The binder covered a patch of helices and loops on an anti-sigma factor antagonist from Nocardia, where nonpolar side chains lay among polar and charged ones.

Target sequence: MGYEGHSGCTADVIAVGGFVVVAAAGEVDSHTAPRLDAAVQQAVTRQPEQLIVDLSAVEFFDSSGMNVLVRALRQAGRVLVVAARPVRRVVEVTGLSTVFTLFDDIDAAVADAATHTNG

The binder was a nanobody, numbered sequentially here, and it began as: EVQLVESGGGVVQPGGSLRLSCAASGSISSNNLMAWYRQAPGKQRELVALILVGSNPYSADSVKGRFTISRVNAKDTVYLQMNSLRPEDTALYYCYMLQSVRKVLYDYWGQGTLVTVSS

Modelled complex:
Amino acid sequence: MGYEGHSGCTADVIAVGGFVVVAAAGEVDSHTAPRLDAAVQQAVTRQPEQLIVDLSAVEFFDSSGMNVLVRALRQAGRVLVVAARPVRRVVEVTGLSTVFTLFDDIDAAVADAATHTNG
Amino acid sequence: EVQLVESGGGVVQPGGSLRLSCAASGSISSNNLMAWYRQAPGKQRELVALILVGSNPYSADSVKGRFTISRVNAKDTVYLQMNSLRPEDTALYYCYMLQSVRKVLYDYWGQGTLVTVSS
């Protein structure tokens, strides 16, 4: 698998269940985090009340990735994060699980987003 | 290996200010997150503020507008400027670092510095 500057991390803006989703895969470190940030910035141009960031396919995640999520908190109403162990570990040890809502899979995040929407 | 040493705690009256310092030493990577946490008697440790290299600081809602984390560009020292202090800010304040080295995450805690806000 290619780990070029942009190929070490893939990040795309998609729609799932009517919600804006940033779906990422690979490794998020200081070299690749700008790719994730670019996708998040594209997603937040829509000023979403809820932003889902699907990091379930992310295999490594560090403080650079956390910076992207913290920046997203300033730009969206709620940030819902789909996380496997690499991402969950960082969110939990930093104590930021109290400000991000963590989910095991995209379906759970979408279901939660639907129950918190008034329209 | 990293060691974190906090200083600057003390007793202050409500409305006063304090500046906490955290000096980091050892094998510090260029890609790290530093933070301040606090723990009041009988309560769980909670995030106060965090900062990444090259990033804007984040402060928890409970202290937003009153406390600001800052970082010297050399990455060796972070500060917590605490203004408009209230009795509920009384706590043991801990410095924290999360960093990656060769894609392995390490975290470190200081011993804490006590802040007491009382009239």

All structures and binding outcomes below were computed, not measured. Every swap was in the binder, and each mutant was built on and compared with the best design so far, the baseline.

The first mutant, serine 100 to glycine with valine 104 to threonine, was predicted to bind worse than the baseline. In CDR3, Ser100 had hydrogen-bonded to target Asp62, while Val104 only grazed target Phe60. The mutant could not be placed reliably, but glycine had no hydroxyl to offer that aspartate.

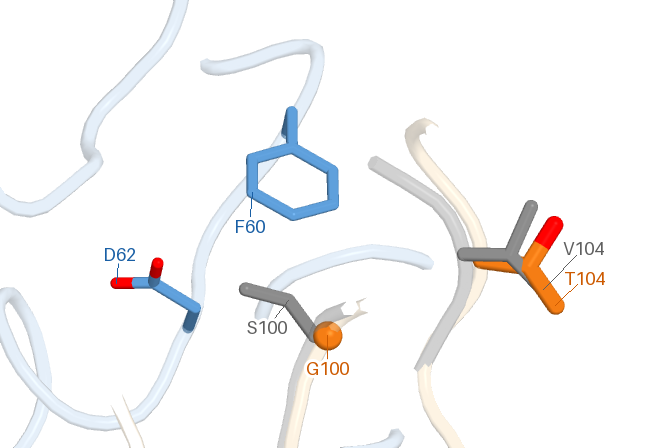
Serine 100 to glycine and valine 104 to threonine, overlaid on the earlier pose near target Phe60 and Asp62, with old side chains gray, new ones orange and target residues blue. Each close-up shows one of several predicted models, with close polar atoms joined by dashes; the text goes by what most predictions agree on, which may be fewer bonds.

Asparagine 31 to aspartate, leucine 98 to proline and serine 100 to glycine together gave weaker predicted binding. Again the pose was uncertain. Asn31 in CDR1 had hydrogen-bonded to target Asp62, Ser63 and Ser64, so an aspartate there may have been repelled. Proline could also have distorted CDR3.

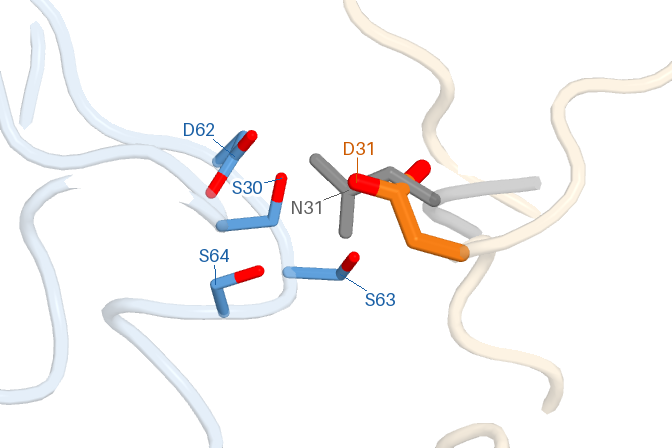
Asparagine 31 to aspartate, beside target Ser30, Asp62, Ser63 and Ser64.

With leucine 98 to phenylalanine, the modelled association improved greatly. Leucine had rested on target Val90, whereas the ring also reached Asp62, Val93 and Thr94, probably filling space that had been left empty. In CDR2, binder Asn56 replaced Ser55 as a hydrogen-bond partner of target Asn67. This mutant became the baseline.

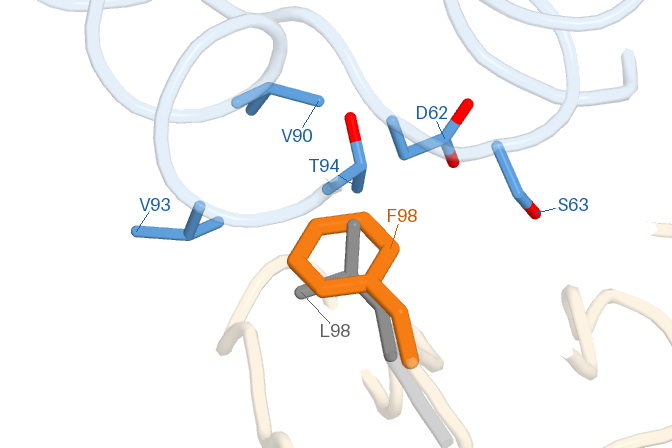
Leucine 98 to phenylalanine, among target Asp62, Ser63, Val90, Val93 and Thr94.

Proline 57 to serine with aspartate 107 to glutamine made a far better predicted binder. Ser57 in CDR2 kept the backbone hydrogen bond to target Arg74 and added one from its hydroxyl. Gln107 in CDR3 settled against target Val93, which the aspartate had only brushed, and a neutral side chain plausibly suited that nonpolar neighbor. Either swap could have been responsible, and both were carried forward.

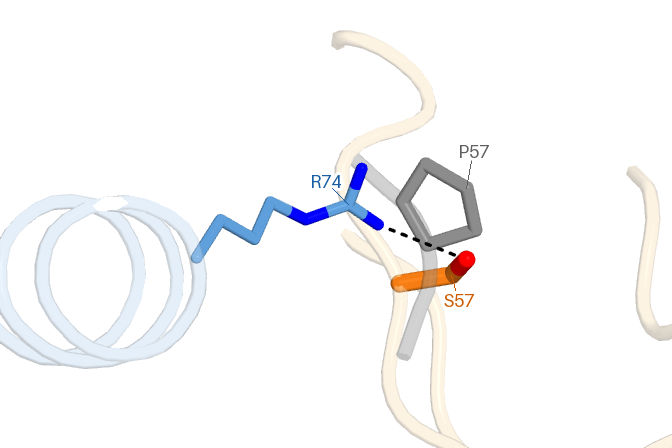
Proline 57 to serine, beside target Arg74.

Combining leucine 50 to asparagine, serine 57 to threonine and tyrosine 58 to asparagine in CDR2 made computed binding much worse. Asn50 traded contact with target Leu96 for a hydrogen bond to the Thr94 backbone, and Thr57 lost the bonds to target Arg74. Asn58 still met target Leu96 and Val99, but a small amide was probably poor cover for them.

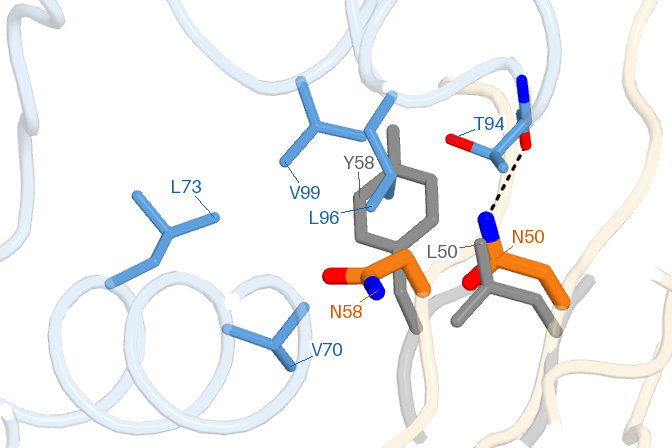
Tyrosine 58 and leucine 50, each to asparagine, near target Val70, Leu73, Thr94, Leu96 and Val99.

With leucine 105 to asparagine, predicted binding held about level. This CDR3 position stayed against target Phe60 and exchanged its contact with Asp62 for a hydrogen bond to the Phe61 backbone. The gain and loss apparently balanced, and the baseline stood.

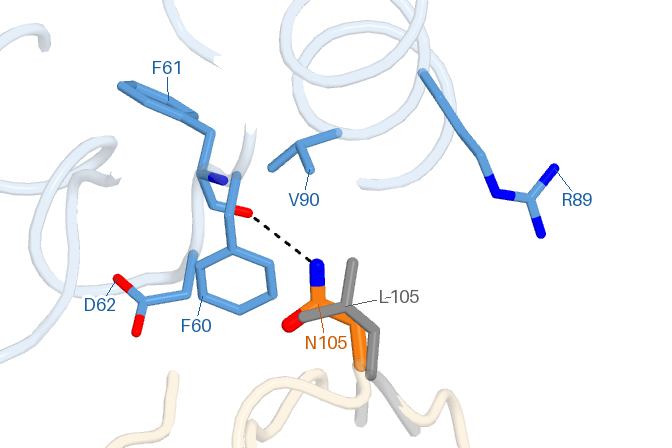
Leucine 105 to asparagine, near target Phe60, Phe61, Asp62, Arg89 and Val90.

The tyrosine 96 to serine mutant was a worse binder in the model. Tyrosine had reached from CDR3 to hydrogen-bond with the backbone of target Val93, while serine made no lasting contact. Both carry a hydroxyl, so the missing reach was a likely cause. Framework Tyr37 also lost its bond to the backbone of target Gly95.

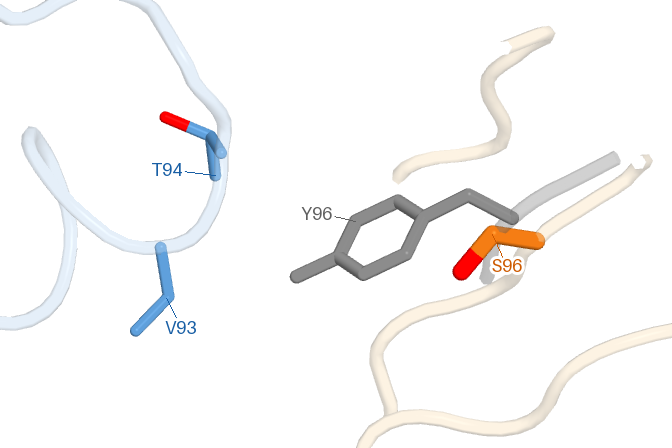
Tyrosine 96 to serine, beside target Val93 and Thr94.

Phenylalanine 98 to tyrosine, serine 100 to leucine and leucine 105 to valine gave far weaker predicted binding. All three original residues had touched target Asp62, and the mutant had no dependable pose. An extra hydroxyl at 98 or extra bulk at 100 might have crowded the site.

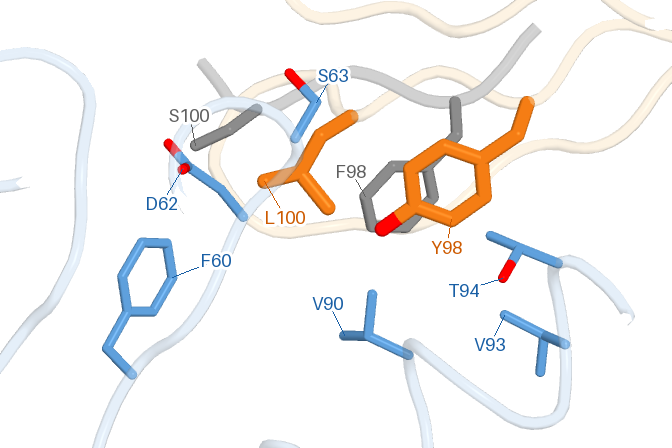
Phenylalanine 98 to tyrosine and serine 100 to leucine, near target Phe60, Asp62, Ser63, Val90, Val93 and Thr94.

With leucine 33 to alanine, serine 57 to arginine and lysine 103 to arginine, the modelled association deteriorated. Arg103 in CDR3 preserved the salt bridges to target Glu27 and Asp29, so the other swaps seemed likelier causes. Ala33 in CDR1 fell short of target Met66 and Thr94, and Arg57 lost the hydrogen bonds to target Arg74 while bringing a like charge near it.

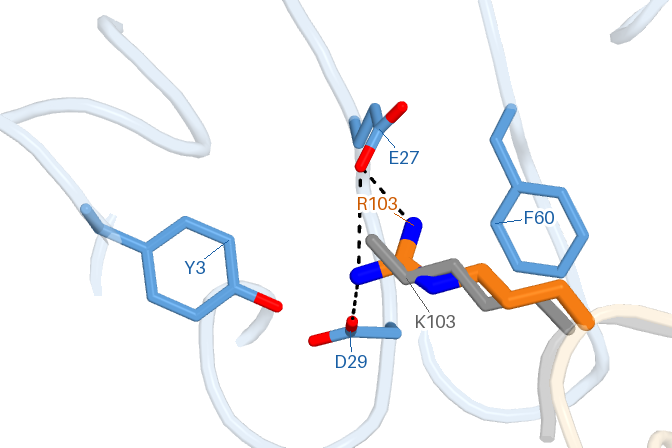
Lysine 103 to arginine, near target Tyr3, Glu27, Asp29 and Phe60.

Phenylalanine 98 to leucine with lysine 103 to glycine produced a much poorer predicted binder. Leucine only skimmed the site around target Val90 and Thr94, and glycine gave up the salt bridges and most of the contact with target Phe60. This agreed with the earlier benefit of the ring, though both swaps may have contributed.

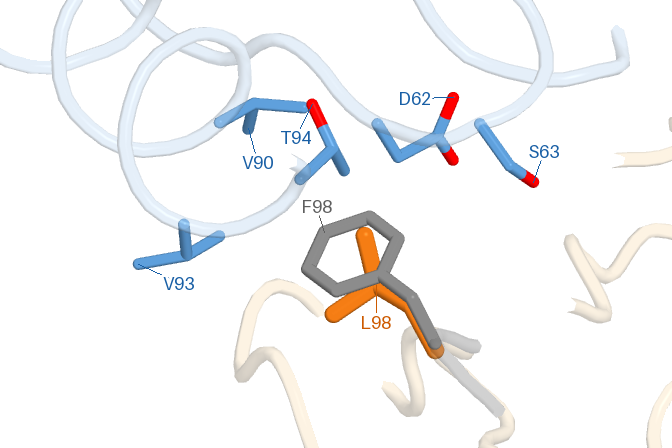
Phenylalanine 98 to leucine, among target Asp62, Ser63, Val90, Val93 and Thr94.

Leucine 52 to phenylalanine, glycine 54 to asparagine and leucine 105 to histidine together gave better computed binding. In CDR2, Phe52 extended leucine's coverage of target Ser63 and Asn67 to Met66 and Val70, and Asn54 added a hydrogen bond to target Asn67. His105 kept target Phe60 and Asp62, reached Val90 and bonded to the Phe61 backbone, as a polar ring can. No swap could be credited alone, and all three entered the baseline.

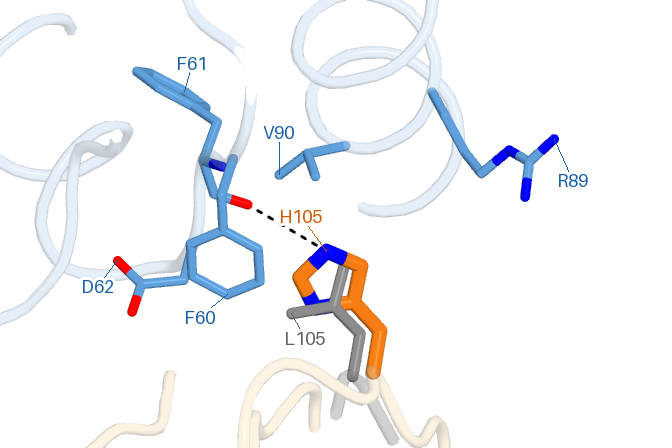
Leucine 105 to histidine, near target Phe60, Phe61, Asp62, Arg89 and Val90.

With lysine 103 to tyrosine, the predicted association was about unchanged. Tyrosine replaced the salt bridge to target Glu27 with a hydrogen bond and lay against both Glu27 and Phe60. A positive charge therefore seemed dispensable here, although the baseline kept its lysine.

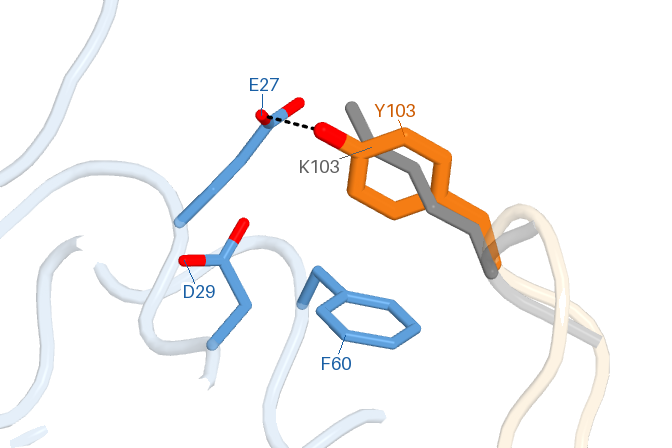
Lysine 103 to tyrosine, near target Glu27, Asp29 and Phe60.

The mutant carrying tyrosine 58 to glutamate, tyrosine 96 to phenylalanine and phenylalanine 98 to threonine was predicted to bind far worse. Glu58 gained a salt bridge to target Arg74 but left Leu96 and Val99. Phe96 lacked the hydroxyl for the backbone of target Val93, and Thr98 hardly reached that residue. The new charge pair apparently could not offset these losses.

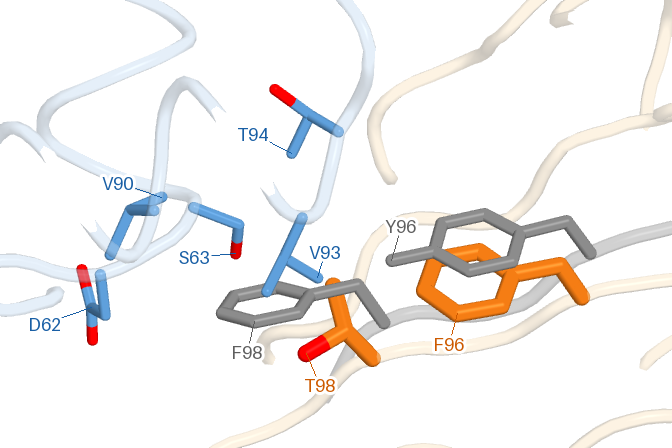
Phenylalanine 98 to threonine and tyrosine 96 to phenylalanine, near target Asp62, Ser63, Val90, Val93 and Thr94.

For leucine 50 to serine with serine 100 to tyrosine, computed binding was much weaker. Ser50 all but lost target Leu96. Tyr100 made fuller contact with target Phe60 and Asp62, yet binder Asn32 and Asn54 lost their hydrogen bonds to target Ser63 and Asn67, respectively. Lost nonpolar cover or a nudge from the larger ring could have explained the drop.

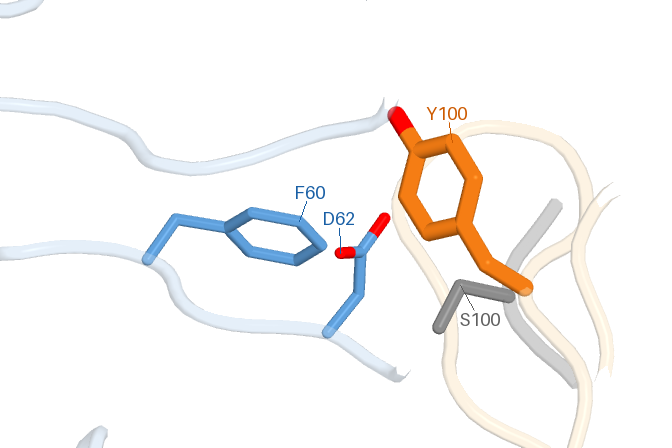
Serine 100 to tyrosine, beside target Phe60 and Asp62.

With leucine 50 to glutamate, tyrosine 58 to phenylalanine and tyrosine 96 to threonine, the modelled association deteriorated sharply. No trustworthy pose emerged. A charge beside target Leu96 was plausibly costly, and threonine was probably too short to bond to the backbone of target Val93.

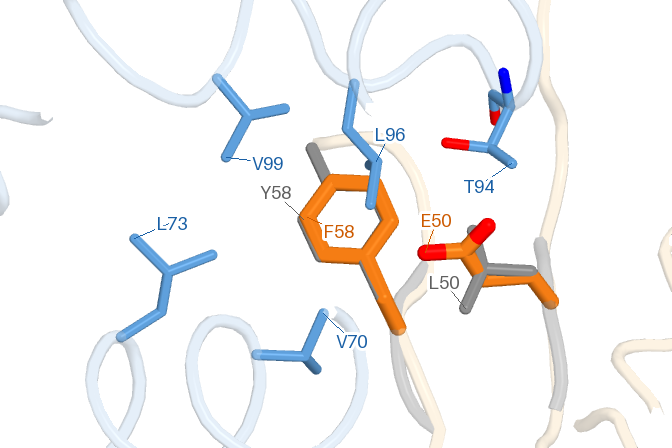
Tyrosine 58 to phenylalanine and leucine 50 to glutamate, overlaid on the earlier pose near target Val70, Leu73, Thr94, Leu96 and Val99.

Leucine 33 to serine with histidine 105 to methionine gave a worse predicted binder. Ser33 hydrogen-bonded to target Ser63 but lost Thr94. Met105 kept target Phe60 and Val90 while losing Asp62 and the Phe61 backbone bond, which its side chain could not supply. Either loss may have mattered.

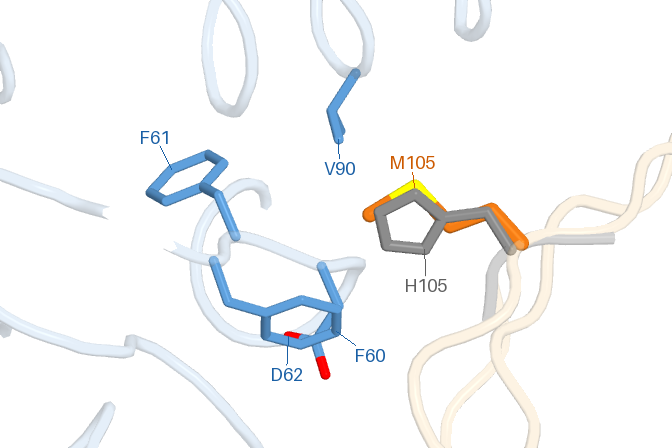
Histidine 105 to methionine, near target Phe60, Phe61, Asp62 and Val90.

The best design was therefore the baseline carrying Phe52, Asn54, Ser57, Phe98, His105 and Gln107. It had a confidently modelled interface and was predicted to bind far better than the start.

Final sequence: EVQLVESGGGVVQPGGSLRLSCAASGSISSNNLMAWYRQAPGKQRELVALIFVNSNSYSADSVKGRFTISRVNAKDTVYLQMNSLRPEDTALYYCYMFQSVRKVHYQYWGQGTLVTVSS

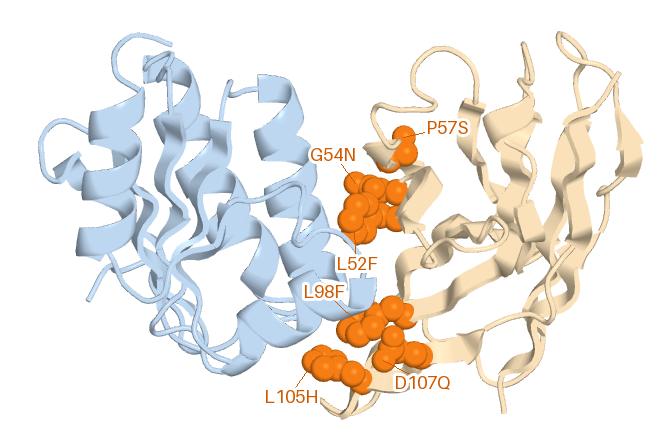
The final complex, with the target pale blue, the binder pale orange and the side chains that differ from the start as orange spheres.

For this target, the predictions most clearly favored phenylalanine at binder position 98, against target Val90, Val93 and Thr94, and tyrosine at 96, reaching the backbone of target Val93. Evidence from combined swaps favored Leu50 and Tyr58 over target Leu96, Leu33 against target Thr94, and Phe52 across target Met66 and Val70.

Around those contacts, the favored designs put neutral polar groups on the binder: Asn31 by target Asp62, Asn54 and Asn56 by target Asn67, and His105 by the target's Phe61 backbone. Ser57 and Gln107 were favored as a pair, although the serine's bonds to target Arg74 did not persist in the final model. Position 103 accepted lysine or tyrosine beside target Glu27 and Phe60.

The predictions argued against shrinking the aromatic residues at 96 and 98. More tentatively, since other swaps came with them, they also disfavored polar residues at 50 or 58, small ones at 33, and glycine or bulky replacements for Ser100.